# Tuning a minibinder against an AraC effector-binding domain

The target was an AraC effector-binding domain-containing protein, possibly a single domain of it. Its site combined helices, loops and strands, presenting both nonpolar and charged side chains.

Target sequence: MPVTPIIQTLPQKKLIGKSARMSLVQNTTPMLWKSFMQARKSIENVVGTNLYSIQEYDNLSYFKNFNPQTEFTKHAMAEVSSFDTIPDNMETLTIETGLYAMFIYKGLPQNFPQMANYIFTEWLPNSEYILDNRPHFEVLGAKYNPTSEDSEEEVWIPIKTK

Starting binder sequence: NKDVDEVVKIMLKAIKELEEAKNDKEKDKVFEKFVKEMGELEKELIKKKEEALAKAGSDPEAKEEAVFLFIILHFAQKAWRAVAFKYIEEKPK

In silico complex, binder last:
Amino acid sequence: MPVTPIIQTLPQKKLIGKSARMSLVQNTTPMLWKSFMQARKSIENVVGTNLYSIQEYDNLSYFKNFNPQTEFTKHAMAEVSSFDTIPDNMETLTIETGLYAMFIYKGLPQNFPQMANYIFTEWLPNSEYILDNRPHFEVLGAKYNPTSEDSEEEVWIPIKTK
Amino acid sequence: NKDVDEVVKIMLKAIKELEEAKNDKEKDKVFEKFVKEMGELEKELIKKKEEALAKAGSDPEAKEEAVFLFIILHFAQKAWRAVAFKYIEEKPK
Repeated sequence: MPVTPIIQTLPQKKLIGKSARMSLVQNTTPMLWKSFMQARKSIENVVGTNLYSIQEYDNLSYFKNFNPQTEFTKHAMAEVSSFDTIPDNMETLTIETGLYAMFIYKGLPQNFPQMANYIFTEWLPNSEYILDNRPHFEVLGAKYNPTSEDSEEEVWIPIKTK
Repeated sequence: NKDVDEVVKIMLKAIKELEEAKNDKEKDKVFEKFVKEMGELEKELIKKKEEALAKAGSDPEAKEEAVFLFIILHFAQKAWRAVAFKYIEEKPK
């Protein structure tokens, strides 16, 4: 099912949370999110109520090699207005100003892989854009609920013009 | 797709059992079972992806399968995230 993104420049975001180096074969996502969710109330200066699921890759060859051994960095974070106070055992991340394609995913999670496949194998190759090596992320807002047909989450893909 | 359905089945089963759990000990047990079941599925998917990738030079359909399996493996990480989110959300105050 084709979807149409909103193309927009994302202003800089300051984020605090937990980070983990991992791979598909050494998947520590459960421990990352469990740890973040247990500690997140200690974060001061929180902006809004959204949570951010963030992936940083070392280079763009990740999207050509399909190698489950390749490591990447995953973050579970909340947006903050400043880094003046950082909880113990938490990390900071700044997502810099830049162009993104933002897709809204609605519904139960079983259709997400089809949307992801469409984005990377159909939409992006036929667009005027290419991937930029900046963070990929999803925004989990008030409408996020993985057991609801009405669930929504934002999918942010870093792009630049060809 | 059968592999996507299996990921979703394991995820939804874990979330339902977390919602029914009466205390943190029961929630931890549900979470541990989910980790084991999803881990076993991920090992199977990695093997299928490697087999499809090995054939991709001689079979374009095998290349498409390898790409989709790679996407499913990343999707499984979102299922982990969803279960962890529900694990904490359902804790009593």

The 93-residue minibinder met this site mainly through the third of its three helices. No binding was measured; all structures and outcomes here were computed. Each mutant was built on and compared with the incumbent, the best design so far, and its mutations were carried forward only if it took that place.

## The third helix and its partners

The complex between the target and the Leu73Phe mutant was predicted to be less tight than that of the starting design. Both side chains rested against target Leu24, so the ring found no new partner. Nearby contacts shifted, with binder Glu42 losing its hydrogen bond to target Asn27 and binder Val67 leaving target Phe66. The extra bulk may have unsettled the fit.

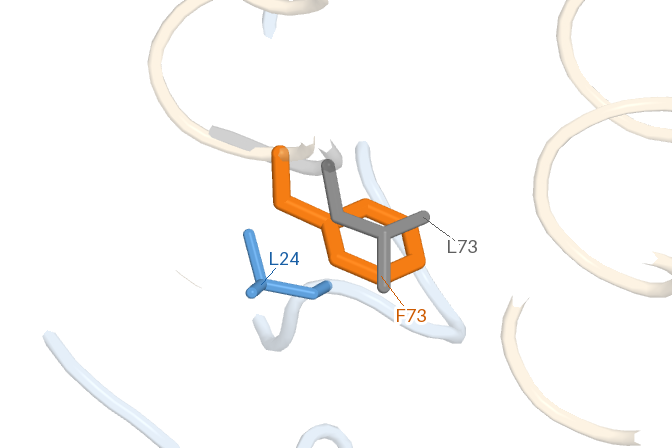
Leu73Phe beside target Leu24, with the old side chain gray, the new one orange and the target blue. The close-ups each come from a single predicted structure, whose polar contacts are dashed; the text follows the consensus of the predictions, so the two can differ.

Gln77Tyr with Arg81Met appeared detrimental to predicted binding. Tyrosine exchanged glutamine's hydrogen bonds to target Asn27 and Lys74 for one to target Glu138, which lost its salt bridge with binder Lys78. Methionine kept arginine's packing but gave up its hydrogen bond to target Ser53 and salt bridges to target Glu138 and Glu153. Either mutation could have been responsible.

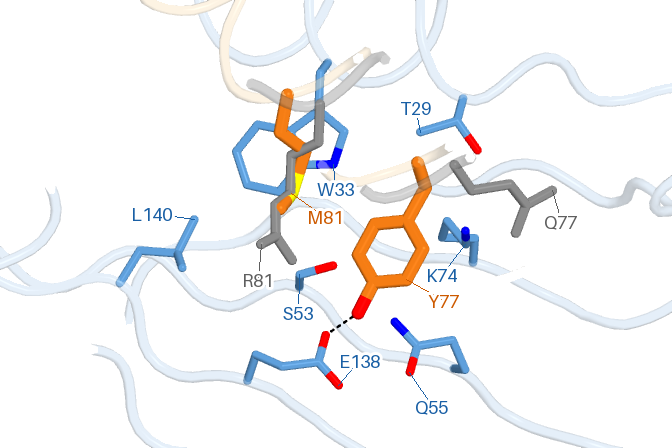
Gln77Tyr and Arg81Met among target Thr29, Trp33, Ser53, Lys74, Glu138 and Leu140.

Due to Tyr87Lys, the modelled interaction was undermined. The tyrosine, late in the third helix, had lain against target Lys34. Its replacement put a positive charge beside that lysine, probably turning useful packing into repulsion. Binder Ile88 also lost touch with target Gln38.

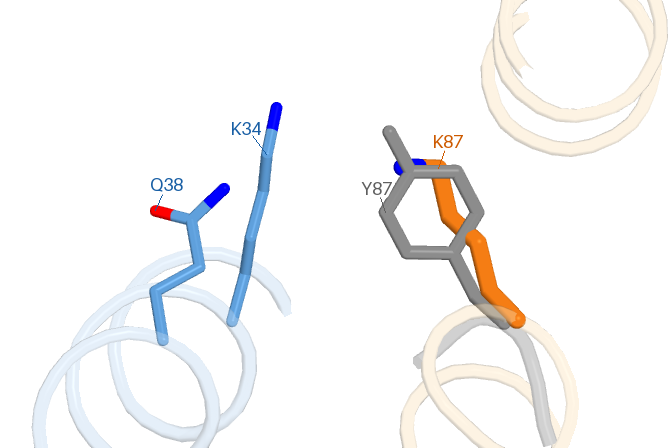
Tyr87Lys near target Lys34 and Gln38.

Where Gln77Val was made, the binder's predicted affinity slipped. Valine touched target Thr29 and Lys74, but lost glutamine's packing against target Leu24 and Asn27, along with its hydrogen bonds. The short, branched side chain seemed unable to span this part of the site.

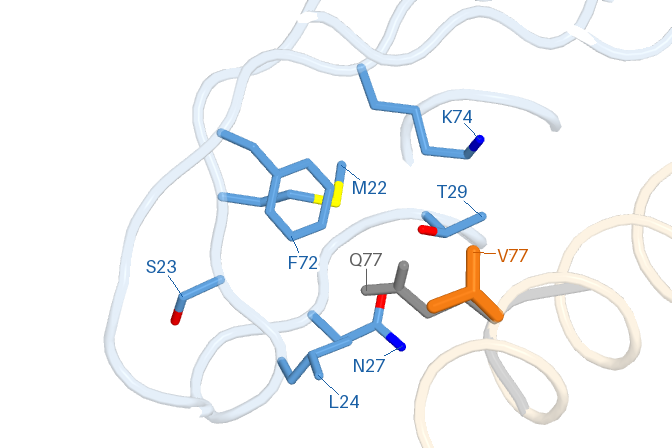
Gln77Val among target Leu24, Asn27, Thr29 and Lys74.

Under Phe68His and Ala84Arg, predicted binding was far worse. Phenylalanine had covered target Pro113 and Asn117, while alanine had sat against target Trp33. The mutant could not be placed reliably, so its contacts were unknown. Crowding by the long arginine was plausible, as was poorer packing by the more polar histidine.

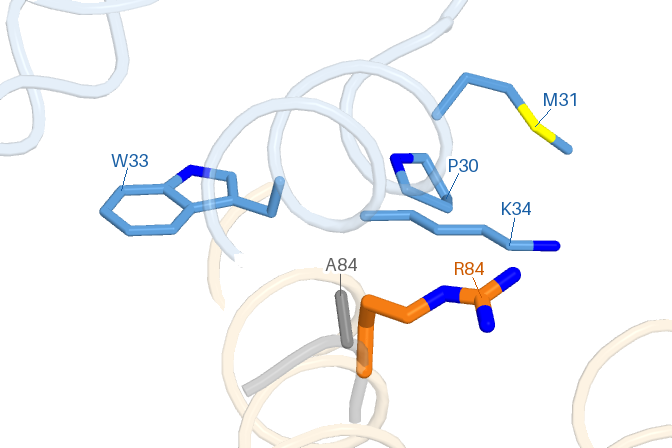
Ala84Arg near target Pro30, Met31, Trp33 and Lys34.

The takeaway for Val67Phe with Gln77Tyr was that computed binding deteriorated. Phenylalanine kept target Phe66 and also reached target Phe120 and Thr121. Tyrosine again left target Asn27 and Lys74 for Glu138, and binder Lys78 again lost its salt bridge. The repetition cast suspicion on the tyrosine, although it was never tested alone.

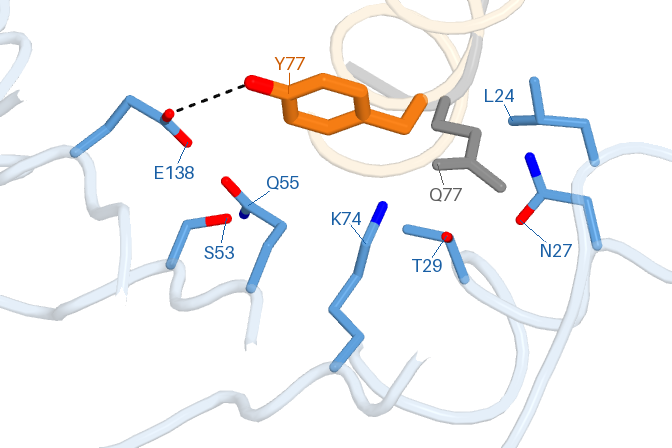
Gln77Tyr among target Asn27, Thr29, Lys74 and Glu138.

## The flanks and middle of the interface

The Lys49Leu mutant was predicted to form a far tighter complex than the incumbent, and replaced it. In the second helix, lysine had hydrogen-bonded to the backbone of target Phe66 and touched target Pro68. Leucine kept only the proline contact, while binder Leu53 settled against target Phe66. A nonpolar side chain probably suited this hydrophobic loop well enough to outweigh the lost hydrogen bond.

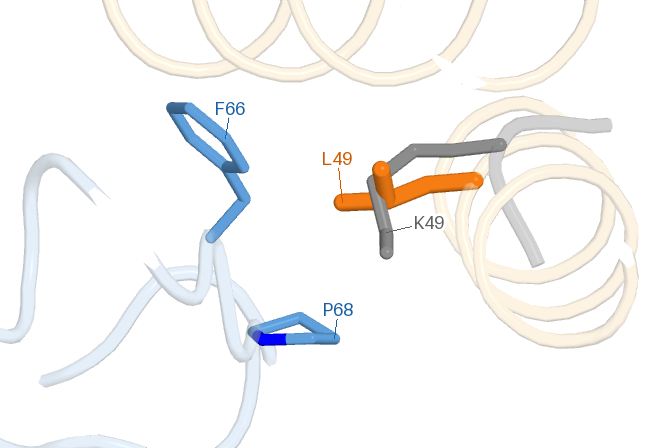
Lys49Leu beside target Phe66 and Pro68.

Ala79Met with Pro92Glu appeared beneficial to modelled binding, and both joined the incumbent. Neither of these third-helix positions had touched the target consistently. Methionine now reached target Pro109, which binder Met11 relinquished, and glutamate formed a salt bridge with target Arg40. Both contacts made chemical sense, but their contributions could not be separated.

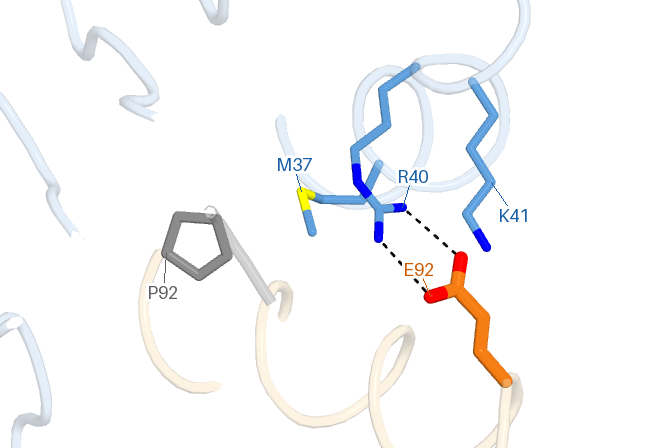
Pro92Glu near target Met37, Arg40 and Lys41, with the old binder laid onto the new pose.

With Gln77Phe and Ile88Thr, the predicted interaction was essentially undisturbed, and the incumbent stayed. Phenylalanine lacked glutamine's hydrogen bonds but lay against target Leu24, Asn27, Thr29, Phe72 and Lys74, so broader packing may have compensated. The smaller threonine kept target Met37 while letting go of target Lys34 and Gln38.

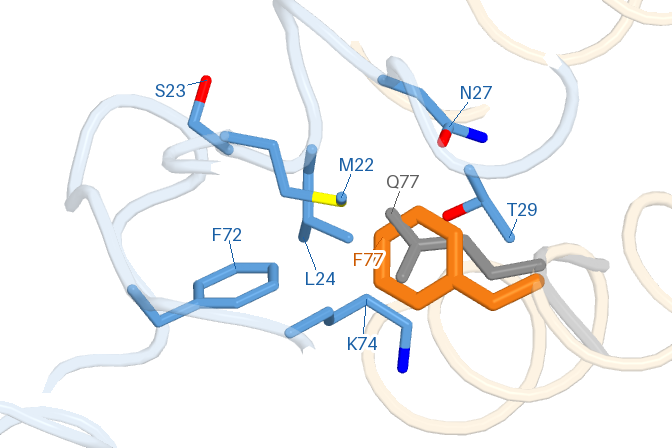
Gln77Phe among target Leu24, Asn27, Thr29, Phe72 and Lys74.

Where Val8Tyr and Glu92Gln were made, predicted affinity was roughly preserved, and neither was kept. In the first helix, tyrosine touched target Pro109 and Gln110, as valine had. Glutamine lost the salt bridge to target Arg40 and only grazed target Met37 and Lys41. That bridge seemed dispensable, unless the tyrosine masked its loss.

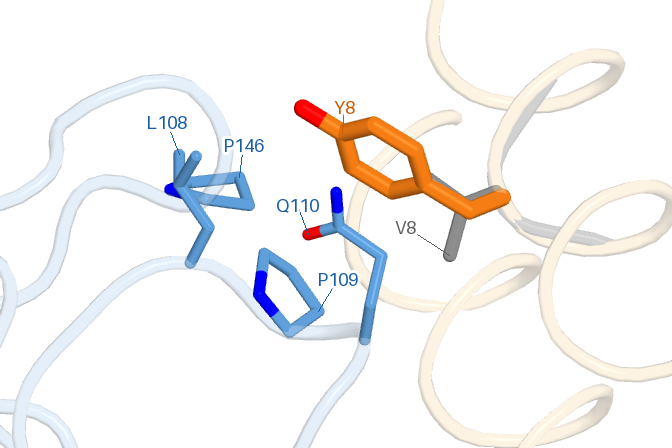
Val8Tyr near target Leu108, Pro109, Gln110 and Pro146.

## Around the target's Asn27 to Gln38 stretch

Under Val67Ile and Trp80Glu, computed binding was better, making this mutant the incumbent. Isoleucine retained valine's contact with target Phe66. Glutamate stayed against target Pro30, as tryptophan had, and added a hydrogen bond to target Asn27. Binder Phe31 and Val35 also regained target Pro30. Removing the bulky ring may have let them approach, though the larger isoleucine could also have helped.

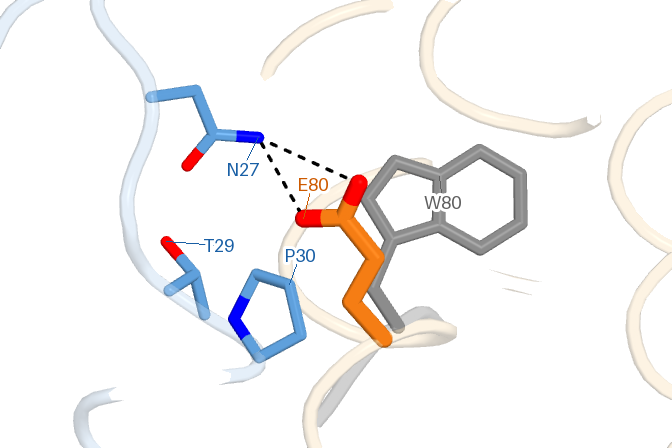
Trp80Glu beside target Asn27, Thr29 and Pro30.

For Arg81Leu with Ile88Glu, the takeaway was that predicted binding held steady, so the incumbent remained. Leucine surrendered arginine's polar bonds to target Ser53, Glu138 and Glu153 but nestled among target Trp33, Leu140 and Tyr144. Glutamate left target Lys34 and hydrogen-bonded to target Gln38. Arginine's elaborate network thus looked replaceable, at least in this pairing.

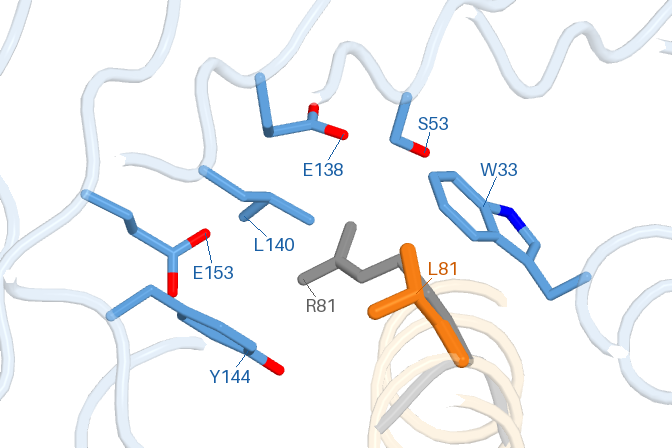
Arg81Leu among target Trp33, Ser53, Glu138, Leu140, Tyr144 and Glu153.

The complex carrying Phe31Tyr and Glu42Asp was predicted to be about as tight as the incumbent's, and this second-helix pair was set aside. Tyrosine stayed against target Lys34 and hydrogen-bonded to the backbone of target Pro30. The shorter aspartate lost glutamate's hydrogen bond to target Asn27 and scarcely reached it. Gain and loss may have cancelled.

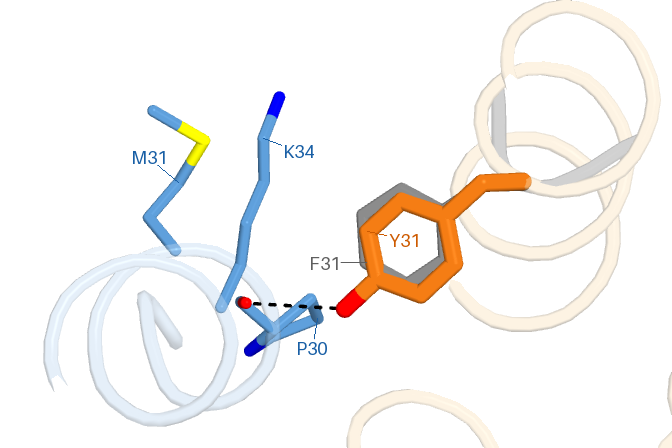
Phe31Tyr beside target Pro30, Met31 and Lys34.

Glu80Ser appeared inconsequential for modelled binding and was not adopted. Serine still touched target Pro30 but made no hydrogen bond to target Asn27, while binder Gln77 shifted a hydrogen bond from that residue to the backbone of target Ser23. This suggested that glutamate's own bond had not been essential to the earlier gain.

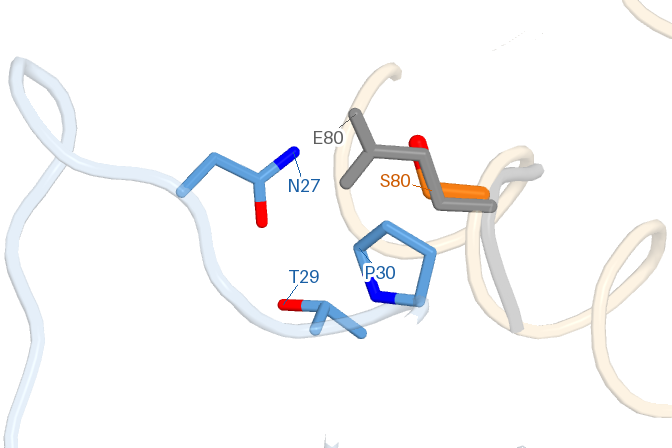
Glu80Ser beside target Asn27, Thr29 and Pro30.

## The target's helices and the surface between them

With Ile71Leu and Gln77Glu, the computed interaction was largely undisturbed, leaving the incumbent in place. Leucine held target Ala116 and Asn117 but lost target Pro113. Glutamate preserved glutamine's packing on target Asn27, Thr29 and Lys74, replacing its hydrogen bonds with a salt bridge to that lysine. The cost of taking a charge out of water may have offset the new attraction.

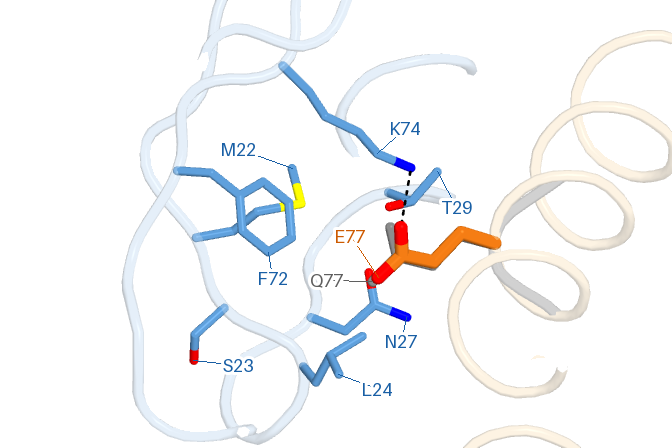
Gln77Glu among target Asn27, Thr29 and Lys74.

Where Glu61Lys and Phe68Met were made, expected affinity stayed about the same, and neither was carried forward. Binder position 61 had no lasting target contact with either charge. Methionine kept phenylalanine's contact with target Asn117 but not with Pro113, suggesting that an aromatic ring was not required there.

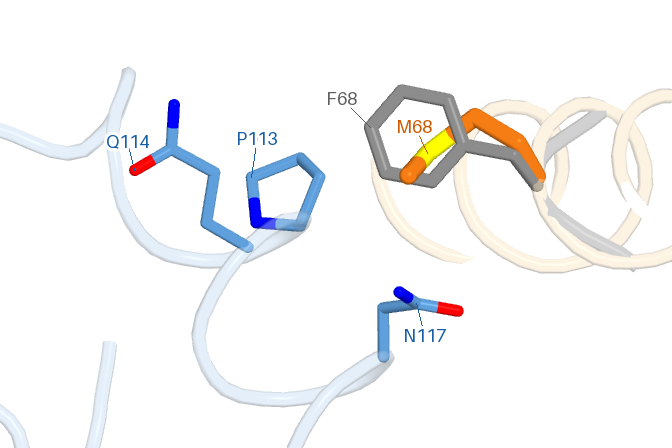
Phe68Met near target Pro113, Gln114 and Asn117.

Under Ile88Lys, predicted binding was practically unaffected, and the incumbent stood. Lysine kept target Met37 but left target Lys34 and Gln38. Binder Glu92 lost its bridge to target Arg40, while binder Phe85 gained packing against target Trp33, Leu140 and Tyr144. Every side chain tried at binder position 88 reached target Met37, which perhaps explained the tolerance.

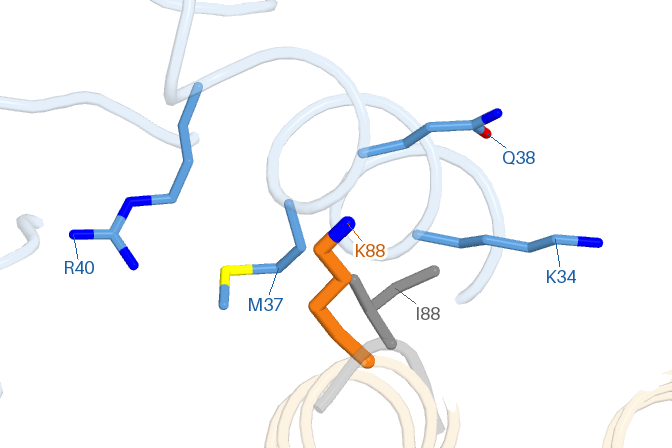
Ile88Lys near target Lys34, Met37, Gln38 and Arg40.

## The whole interface

The best design combined Lys49Leu, Val67Ile, Ala79Met, Trp80Glu and Pro92Glu. It was predicted to bind far better than the start, with a confidently modelled interface.

Final binder sequence: NKDVDEVVKIMLKAIKELEEAKNDKEKDKVFEKFVKEMGELEKELIKKLEEALAKAGSDPEAKEEAIFLFIILHFAQKMERAVAFKYIEEKEK

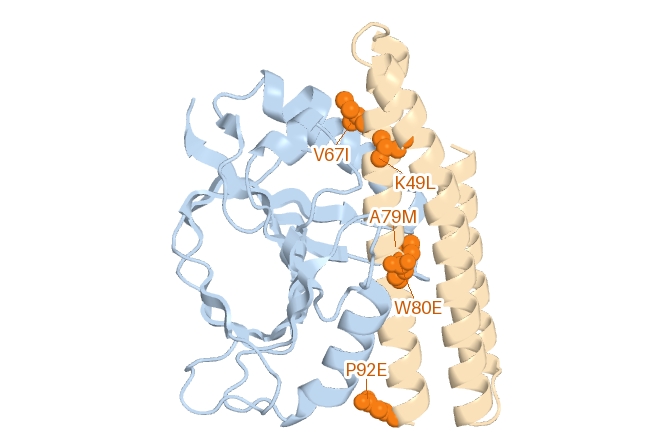
The final complex, with the target pale blue, the binder pale orange and side chains that differ from the start as orange spheres.

The predictions favored an interface carried by the binder's third helix. There, Phe70, His74, Phe75 and Phe85 lay against largely nonpolar target surfaces, although none was varied. The clearest preference was in the second helix, for leucine over lysine at position 49, facing the loop of target Phe66 and Pro68. Binder Met79 with Glu92, and Ile67 with Glu80, were favored as pairs, and serine served about as well at 80.

At binder position 77, the predictions favored side chains that reached both target Asn27 and Lys74: glutamine or, in paired mutants, glutamate or phenylalanine. Position 81 accepted arginine or, alongside another mutation, leucine against target Trp33 and Leu140, while position 88 tolerated varied chemistry.

The predictions argued against giving the binder phenylalanine at 73, valine and probably tyrosine at 77, or a positive charge at 87 beside target Lys34. Most strongly, they disfavored histidine at 68 combined with arginine at 84.